# Fitting a nanobody to a Bacillus HNH motif protein

A protein surface that mixes charged, polar and hydrophobic groups sets a binder two tasks at once. It has to cover the greasy side chains while leaving the polar groups either solvated or supplied with a new partner. The site here, formed from helices, strands and loops of an HNH endonuclease signature motif containing protein from the Bacillus cereus group, posed that problem.

The target sequence, possibly one domain of the protein, was: MSSDEIKKEFDKENTLAKQKLAKKSKYKCRVCHESLVGDEPLEANHIIPKIIGGRDTYENLELLHKSCHKTHHALLERYGNGKQLPKVQSYLKRNNVDVNSKQAVKYMMDAFKKFAY

The starting nanobody was: QVQLQESGGGLVQAGGSLRLSCAASGYTDSIYFMGWYRQAPGKEREFVAAIWRGGSTYYADSVKGRFTISRDNAKNTVYLQMNSLKPEDTAVYYCAAEVYSDIGILYWGQGTQVTVSS

In silico complex, binder last:
Amino acid sequence: MSSDEIKKEFDKENTLAKQKLAKKSKYKCRVCHESLVGDEPLEANHIIPKIIGGRDTYENLELLHKSCHKTHHALLERYGNGKQLPKVQSYLKRNNVDVNSKQAVKYMMDAFKKFAY
Amino acid sequence: QVQLQESGGGLVQAGGSLRLSCAASGYTDSIYFMGWYRQAPGKEREFVAAIWRGGSTYYADSVKGRFTISRDNAKNTVYLQMNSLKPEDTAVYYCAAEVYSDIGILYWGQGTQVTVSS
């Protein structure tokens, strides 16, 4: 499918909010790298969780397949929110970031996306 | 639906210790963060600590080194060990849980009073 065809198919079945998020990721799920167009339900993922100050903003949301959202959280659980990946640990040390601070969450999520997927 | 029940609040002298508990029930399979907020009279609710299902912990600067959050995954219960308590720690402490969904949702307990006397 062309980019225009993908956009048309996605937009007719999804809200404006989801359309904007899908465009941000070029209509692909970051976890599986497959098209967001299709029958599988989609979920918004908070990059920084709300409990530690994440907001419902365009910059803090991404659209994933429902099954992939579950996979994402399972990987985070397996690797201690990224802390247990050696490359994440090295990245945080080089940036002099306290791994236990609220401020570290953005750094850890950025590192986790870089080194785990 | 997730229900949260706090316990362990009370009156304690400055320098003392207190342990809060929060048990989650209902639809707990999707809970991936649990934690604590607090609210003193006339102030906004503020973050205290959170623990991720995978064990990672997060603390507000004002409580680091004094408070420890832990989790019993088998019981869906989170604990807040509060040591070296100060009068400024006096607040209603609220348990919070975050579940994953189309848009993240915070569930709140009813709160437990912690009072630290000088």

Every structure and binding outcome described here came from computation, and none from experiment. Residues are numbered sequentially along each chain, without an antibody numbering scheme. Each variant was made from the best design so far and compared with it.

## The CDR3 and CDR1 loops

The first swap was Leu106→Asp in CDR3. The starting design had no reliable placement on the target, so the leucine had no contacts to assign. The variant came out behind in the prediction and was dropped. It was also unplaced, leaving no structural explanation.

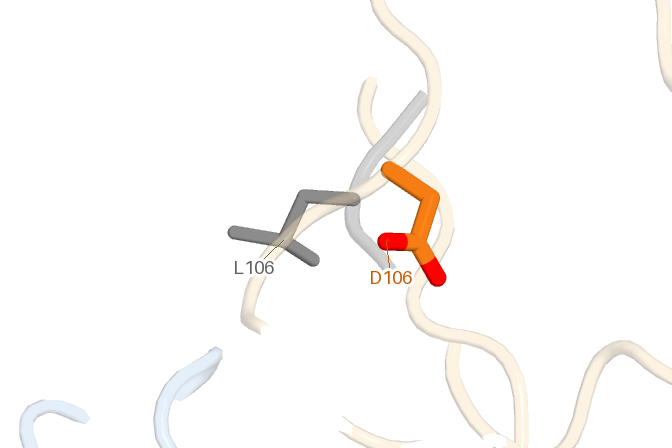
Leu106→Asp, with the old binder overlaid on the new pose, the old side chain gray and the new one orange; target residues, blue in the close-ups, are too distant to appear here. Throughout, dashed lines are the polar contacts of just the one model drawn; a bond that most other predictions lack is treated as absent in the text.

Asp102→Ser removed a negative charge from CDR3, again at a residue without defined partners. By the model, this variant was probably less likely to bind, and the aspartate stayed. No dependable pose emerged to say why.

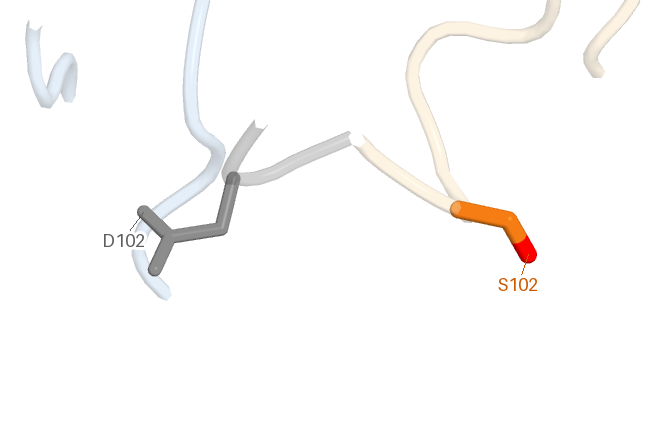
Asp102→Ser, with the old binder overlaid on the new pose and no target residue near enough to draw.

In CDR1, Tyr32→Ile exchanged an aromatic ring, whose contacts were likewise unknown, for a branched aliphatic group. The swap was predicted to diminish binding and was set aside. With neither design convincingly docked, the cause remained open.

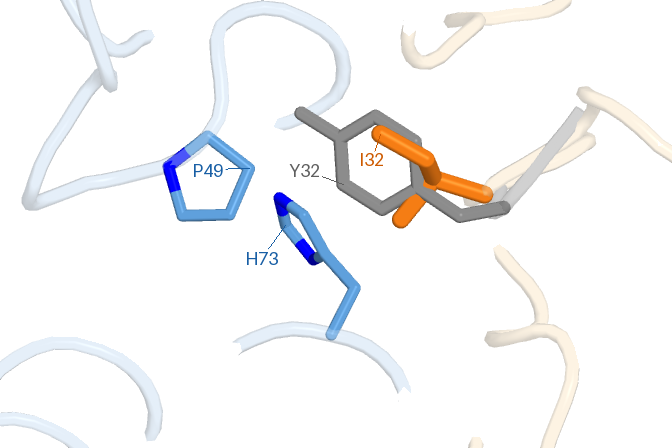
Tyr32→Ile, shown with target Pro49 and His73.

Ser101→Gly removed a small CDR3 side chain that had no assignable contacts. This was predicted to boost binding greatly, and the variant became the best design so far. The nanobody now had a defined pose, in which Gly101 only grazed target Glu43, Ala44 and His69. Such faint contacts suggest that the benefit lay in the loop itself: glycine may have allowed a backbone turn or a close approach that serine hindered.

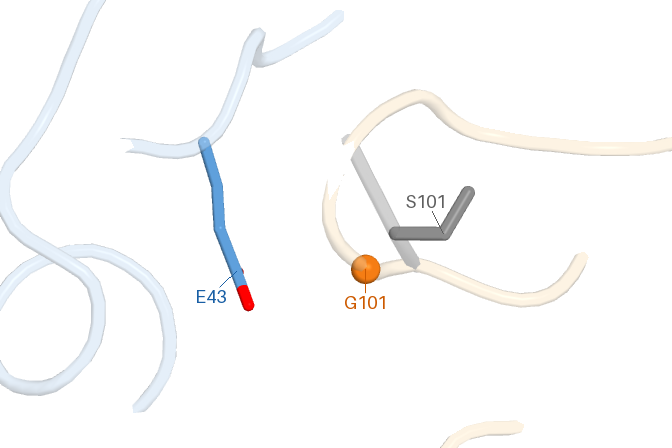
Ser101→Gly, shown with target Glu43.

On that new background, Gly104→Tyr put a large ring where CDR3 had brushed target Ala44, His46 and Lys50. The variant was predicted to bind far more weakly and was discarded. The defined pose disappeared, perhaps because the loop had no room for a ring there.

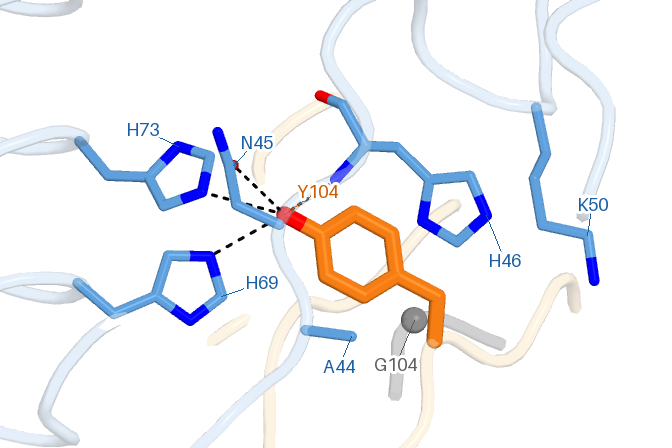
Gly104→Tyr, with target residues including Ala44, His46 and Lys50.

## The CDR2 and CDR3 sides of the interface

Ser56→Gly altered a CDR2 residue that hydrogen-bonded to the backbone of target Gly80 and rested against target Lys83. The swap was predicted to be damaging, so serine was retained. Glycine made no persistent target contact, and the loss of those interactions was the likely cost.

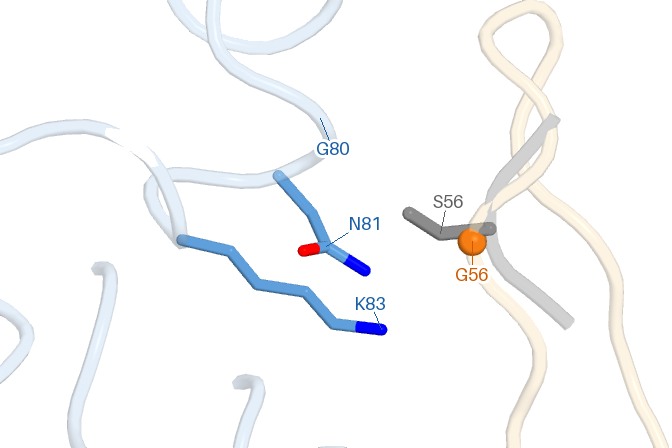
Ser56→Gly, shown with target Gly80, Asn81 and Lys83.

Gly101→Tyr returned to the CDR3 glycine that skimmed target Glu43, Ala44 and His69. It came out far behind in the prediction. The model could no longer place the nanobody reliably, consistent with a loop that needed either glycine's flexibility or its small size.

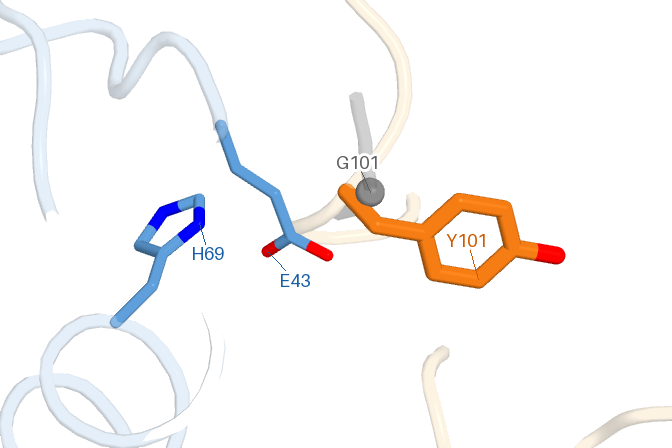
Gly101→Tyr, shown with target Glu43 and His69.

Gly54→Ala added a methyl group where CDR2 made glancing contact with target Glu77. The variant was predicted to bind more weakly and was not kept. Alanine did pack against Glu77, but binder Phe47 lost its contact with target Lys102, and binder Tyr100 lost its contact with target Lys70. The methyl may have shifted the whole nanobody, so that a local gain cost packing elsewhere.

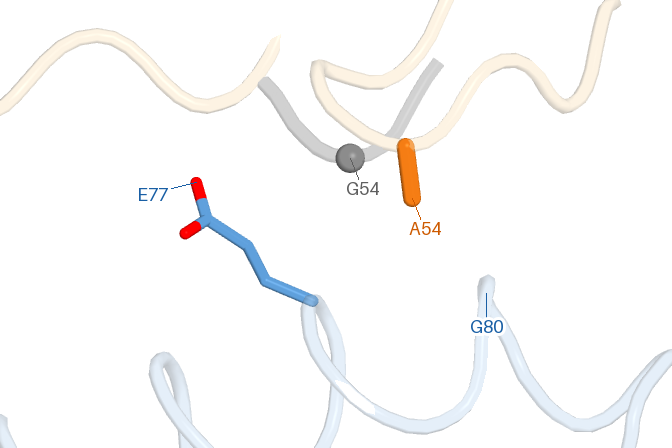
Gly54→Ala, shown with target Glu77 and Gly80.

Gly101→His placed an imidazole at the position lying lightly against target Glu43, Ala44 and His69. By the model, this variant was much less likely to bind. It had no settled pose, suggesting that histidine's capacity for hydrogen bonding could not make up for losing glycine.

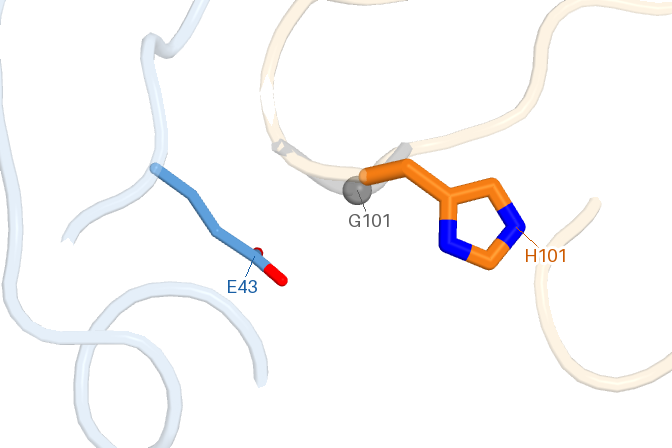
Gly101→His, shown with target Glu43.

Tyr58→His shrank a CDR2 ring that hydrogen-bonded to target Asn81 and packed against target Val105. The swap was predicted to be severely damaging. No reliable complex remained, plausibly because the shorter, more polar ring could not serve both partners.

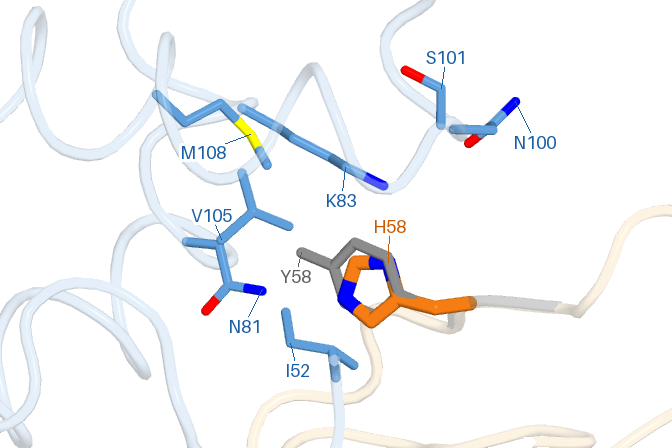
Tyr58→His, overlaid on the earlier pose, with target residues including Asn81, Val105 and Met108.

Tyr58→Lys offered a flexible, charged chain in place of the same contacts with target Asn81 and Val105. Predicted binding diminished sharply, and tyrosine stayed. The placement was again uncertain. Lysine can donate hydrogen bonds, but this position seemed to need tyrosine's combination of reach, flat packing surface and polar tip.

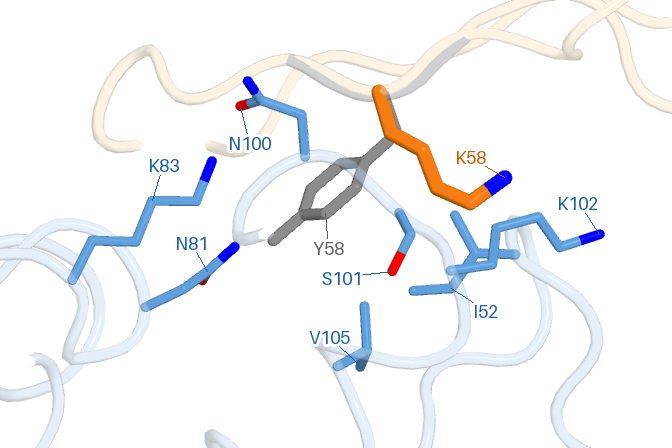
Tyr58→Lys, overlaid on the earlier pose, with target residues including Asn81, Lys83 and Val105.

Gly101→Lys introduced a positive charge where glycine just reached target Glu43, Ala44 and His69. The variant was predicted to bind far more weakly, so Gly101 was carried forward. There was no trustworthy pose to support a salt bridge with the glutamate. Serine, tyrosine, histidine and lysine had all trailed glycine, which points to geometry more than to any particular chemistry.

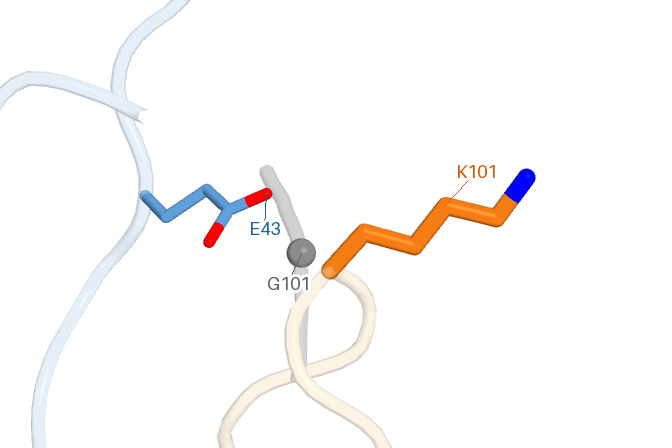
Gly101→Lys, shown with target Glu43.

## Around target Pro49, Ile51 and Glu77

Glu98→Tyr changed a CDR3 residue that lay against target Pro49 and Lys50 and hydrogen-bonded to the backbone of target Lys50 and Ile51. It fell far behind in the prediction and was dropped. The nanobody lost its defined placement. A carboxylate can accept hydrogen bonds from consecutive backbone amides, an arrangement that a bulky phenol probably could not reproduce.

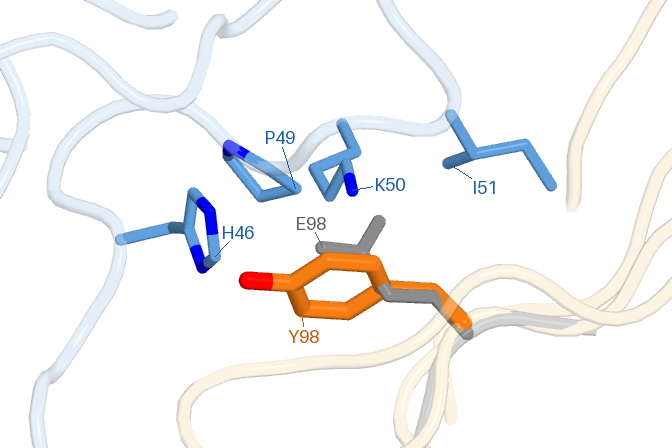
Glu98→Tyr, overlaid on the earlier pose, with target His46, Pro49, Lys50 and Ile51.

Met34→Leu was a conservative swap at a CDR1 residue in marginal contact with target Ile51. It was predicted to be very damaging, and methionine was kept. The pose became undefined, which so slight a contact does not explain. This position usually points into a nanobody's core, so branching may have disturbed the support beneath the loops.

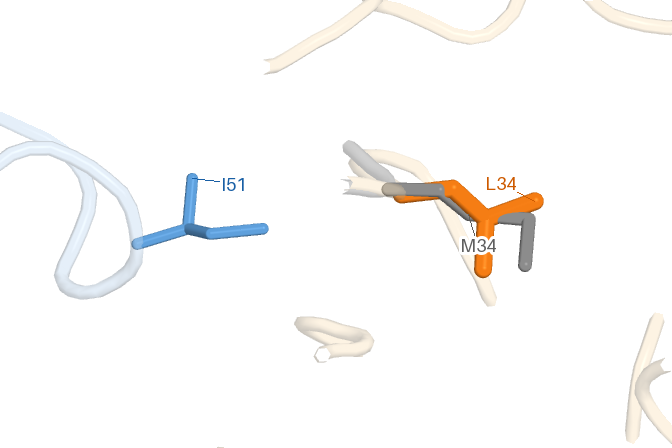
Met34→Leu, shown with target Ile51.

Next door, Phe33→Tyr added a hydroxyl to a ring that sat on target Pro49 and Ile51. The swap was predicted to be tolerated, with essentially no change, and was not adopted. Tyrosine kept both contacts and hydrogen-bonded to target Asn81. Binder Tyr58 also gained packing against Asn81, while binder Tyr100 lost it against target Lys70, so gains and losses may have cancelled.

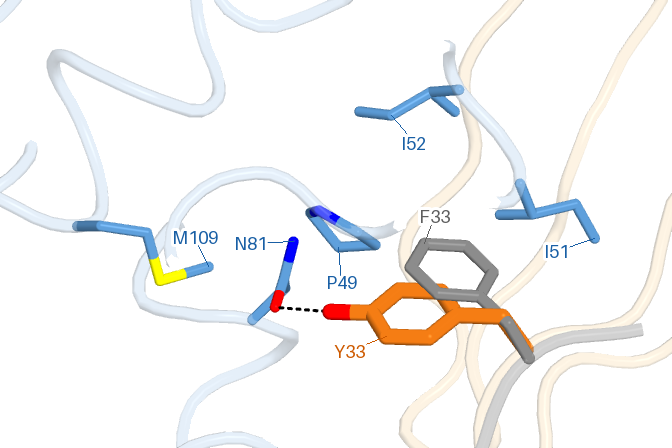
Phe33→Tyr, with target residues including Pro49, Ile51 and Asn81.

Gly54→Lys put a long cationic chain at the CDR2 glycine that grazed target Glu77. The model made this variant far less likely to bind, and glycine remained. No credible pose survived, despite the apparent charge match. Since alanine had also fallen behind, the turn probably had little room for a side chain or needed glycine's backbone angles.

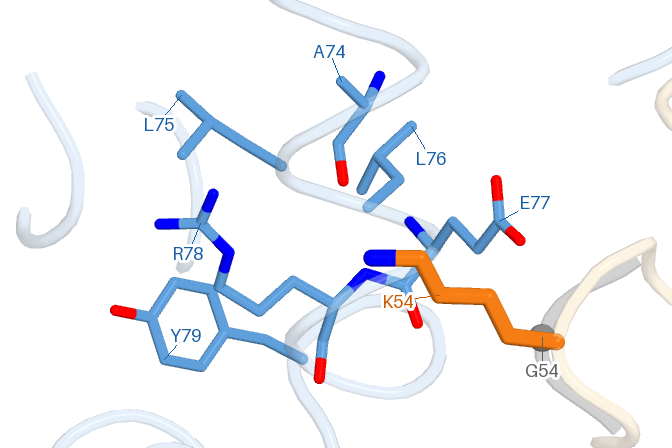
Gly54→Lys, overlaid on the earlier pose, with target residues including Leu76, Glu77 and Arg78.

Phe33→Met replaced the ring covering target Pro49 and Ile51 with a flexible thioether chain. The variant was predicted to bind much more tightly and became the best design so far. Methionine touched the same two residues, so the contacts alone do not account for the gain. It may have followed their contours better than either rigid aromatic ring.

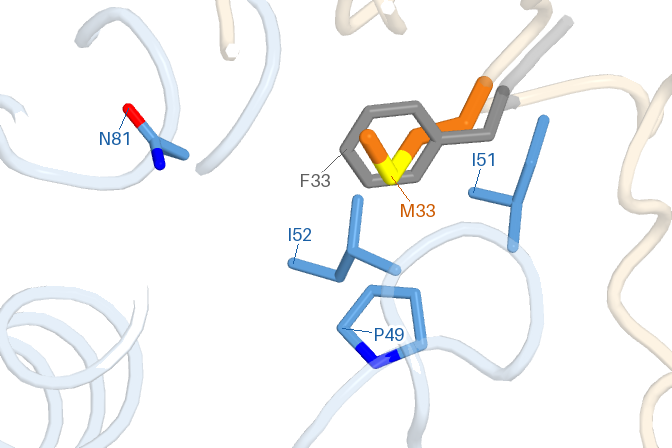
Phe33→Met, shown with target Pro49, Ile51, Ile52 and Asn81.

With Met33 in place, Ala96→Phe enlarged a residue at the base of CDR3 that packed against target Ile51. This was predicted to diminish binding greatly, and alanine was kept. The complex was no longer well defined, most likely because the ring claimed space that the isoleucine needed.

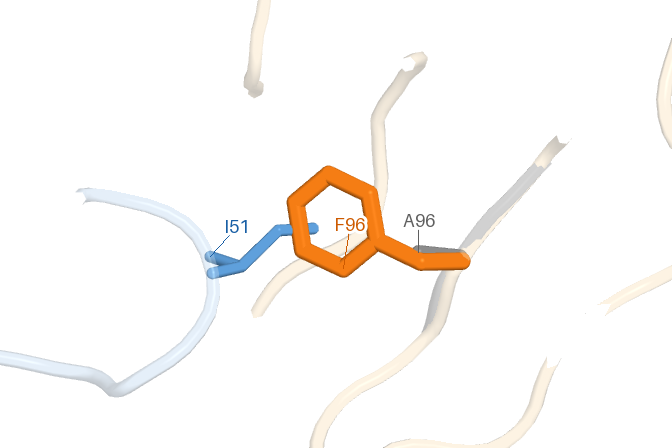
Ala96→Phe, overlaid on the earlier pose, with target Ile51.

## The whole interface

The best design overall carried Ser101→Gly + Phe33→Met, each of which had been predicted to be strongly advantageous at its own step. It came out far ahead of the start in the prediction, although its modelled interface was only moderately confident.

Its sequence was: QVQLQESGGGLVQAGGSLRLSCAASGYTDSIYMMGWYRQAPGKEREFVAAIWRGGSTYYADSVKGRFTISRDNAKNTVYLQMNSLKPEDTAVYYCAAEVYGDIGILYWGQGTQVTVSS

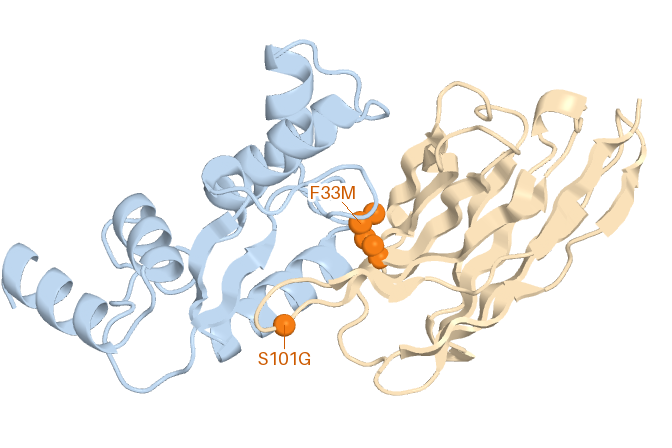
The final complex, with the target pale blue, the binder pale orange and the side chains that differ from the start as orange spheres.

The predictions favored a binder that enclosed the target loop from Pro49 to Ile52. Target Ile51 was the centerpiece, surrounded by binder Met33, Tyr37, Ala50, Ala96 and Leu106, while binder Phe47 covered target Ile52. Binder Tyr37 and Glu98 supplied hydrogen bonds to the loop's backbone. Among the residues tried, the model preferred flexible methionine at binder positions 33 and 34, a small side chain at 96 and a carboxylate at 98.

On one flank, the predictions favored binder Ser56 and Tyr58 as hydrogen-bonding partners for target Gly80 and Asn81, with the tyrosine also covering target Val105 and Met108. Binder Trp52, never varied, spanned target Pro49, Leu76 and Asn81. On the other flank, binder Tyr32 and Tyr100 met target His73, and binder Asp102 made a salt bridge with target Lys18 and a backbone hydrogen bond with target Ala44. The swaps at binder positions 32, 102 and 106 preceded any defined pose, so they support those residues' final roles only indirectly.

The predictions also favored glycine at binder positions 54, 101 and 104. They argued against adding bulk there or at position 96, even where a nearby target glutamate seemed to invite a lysine.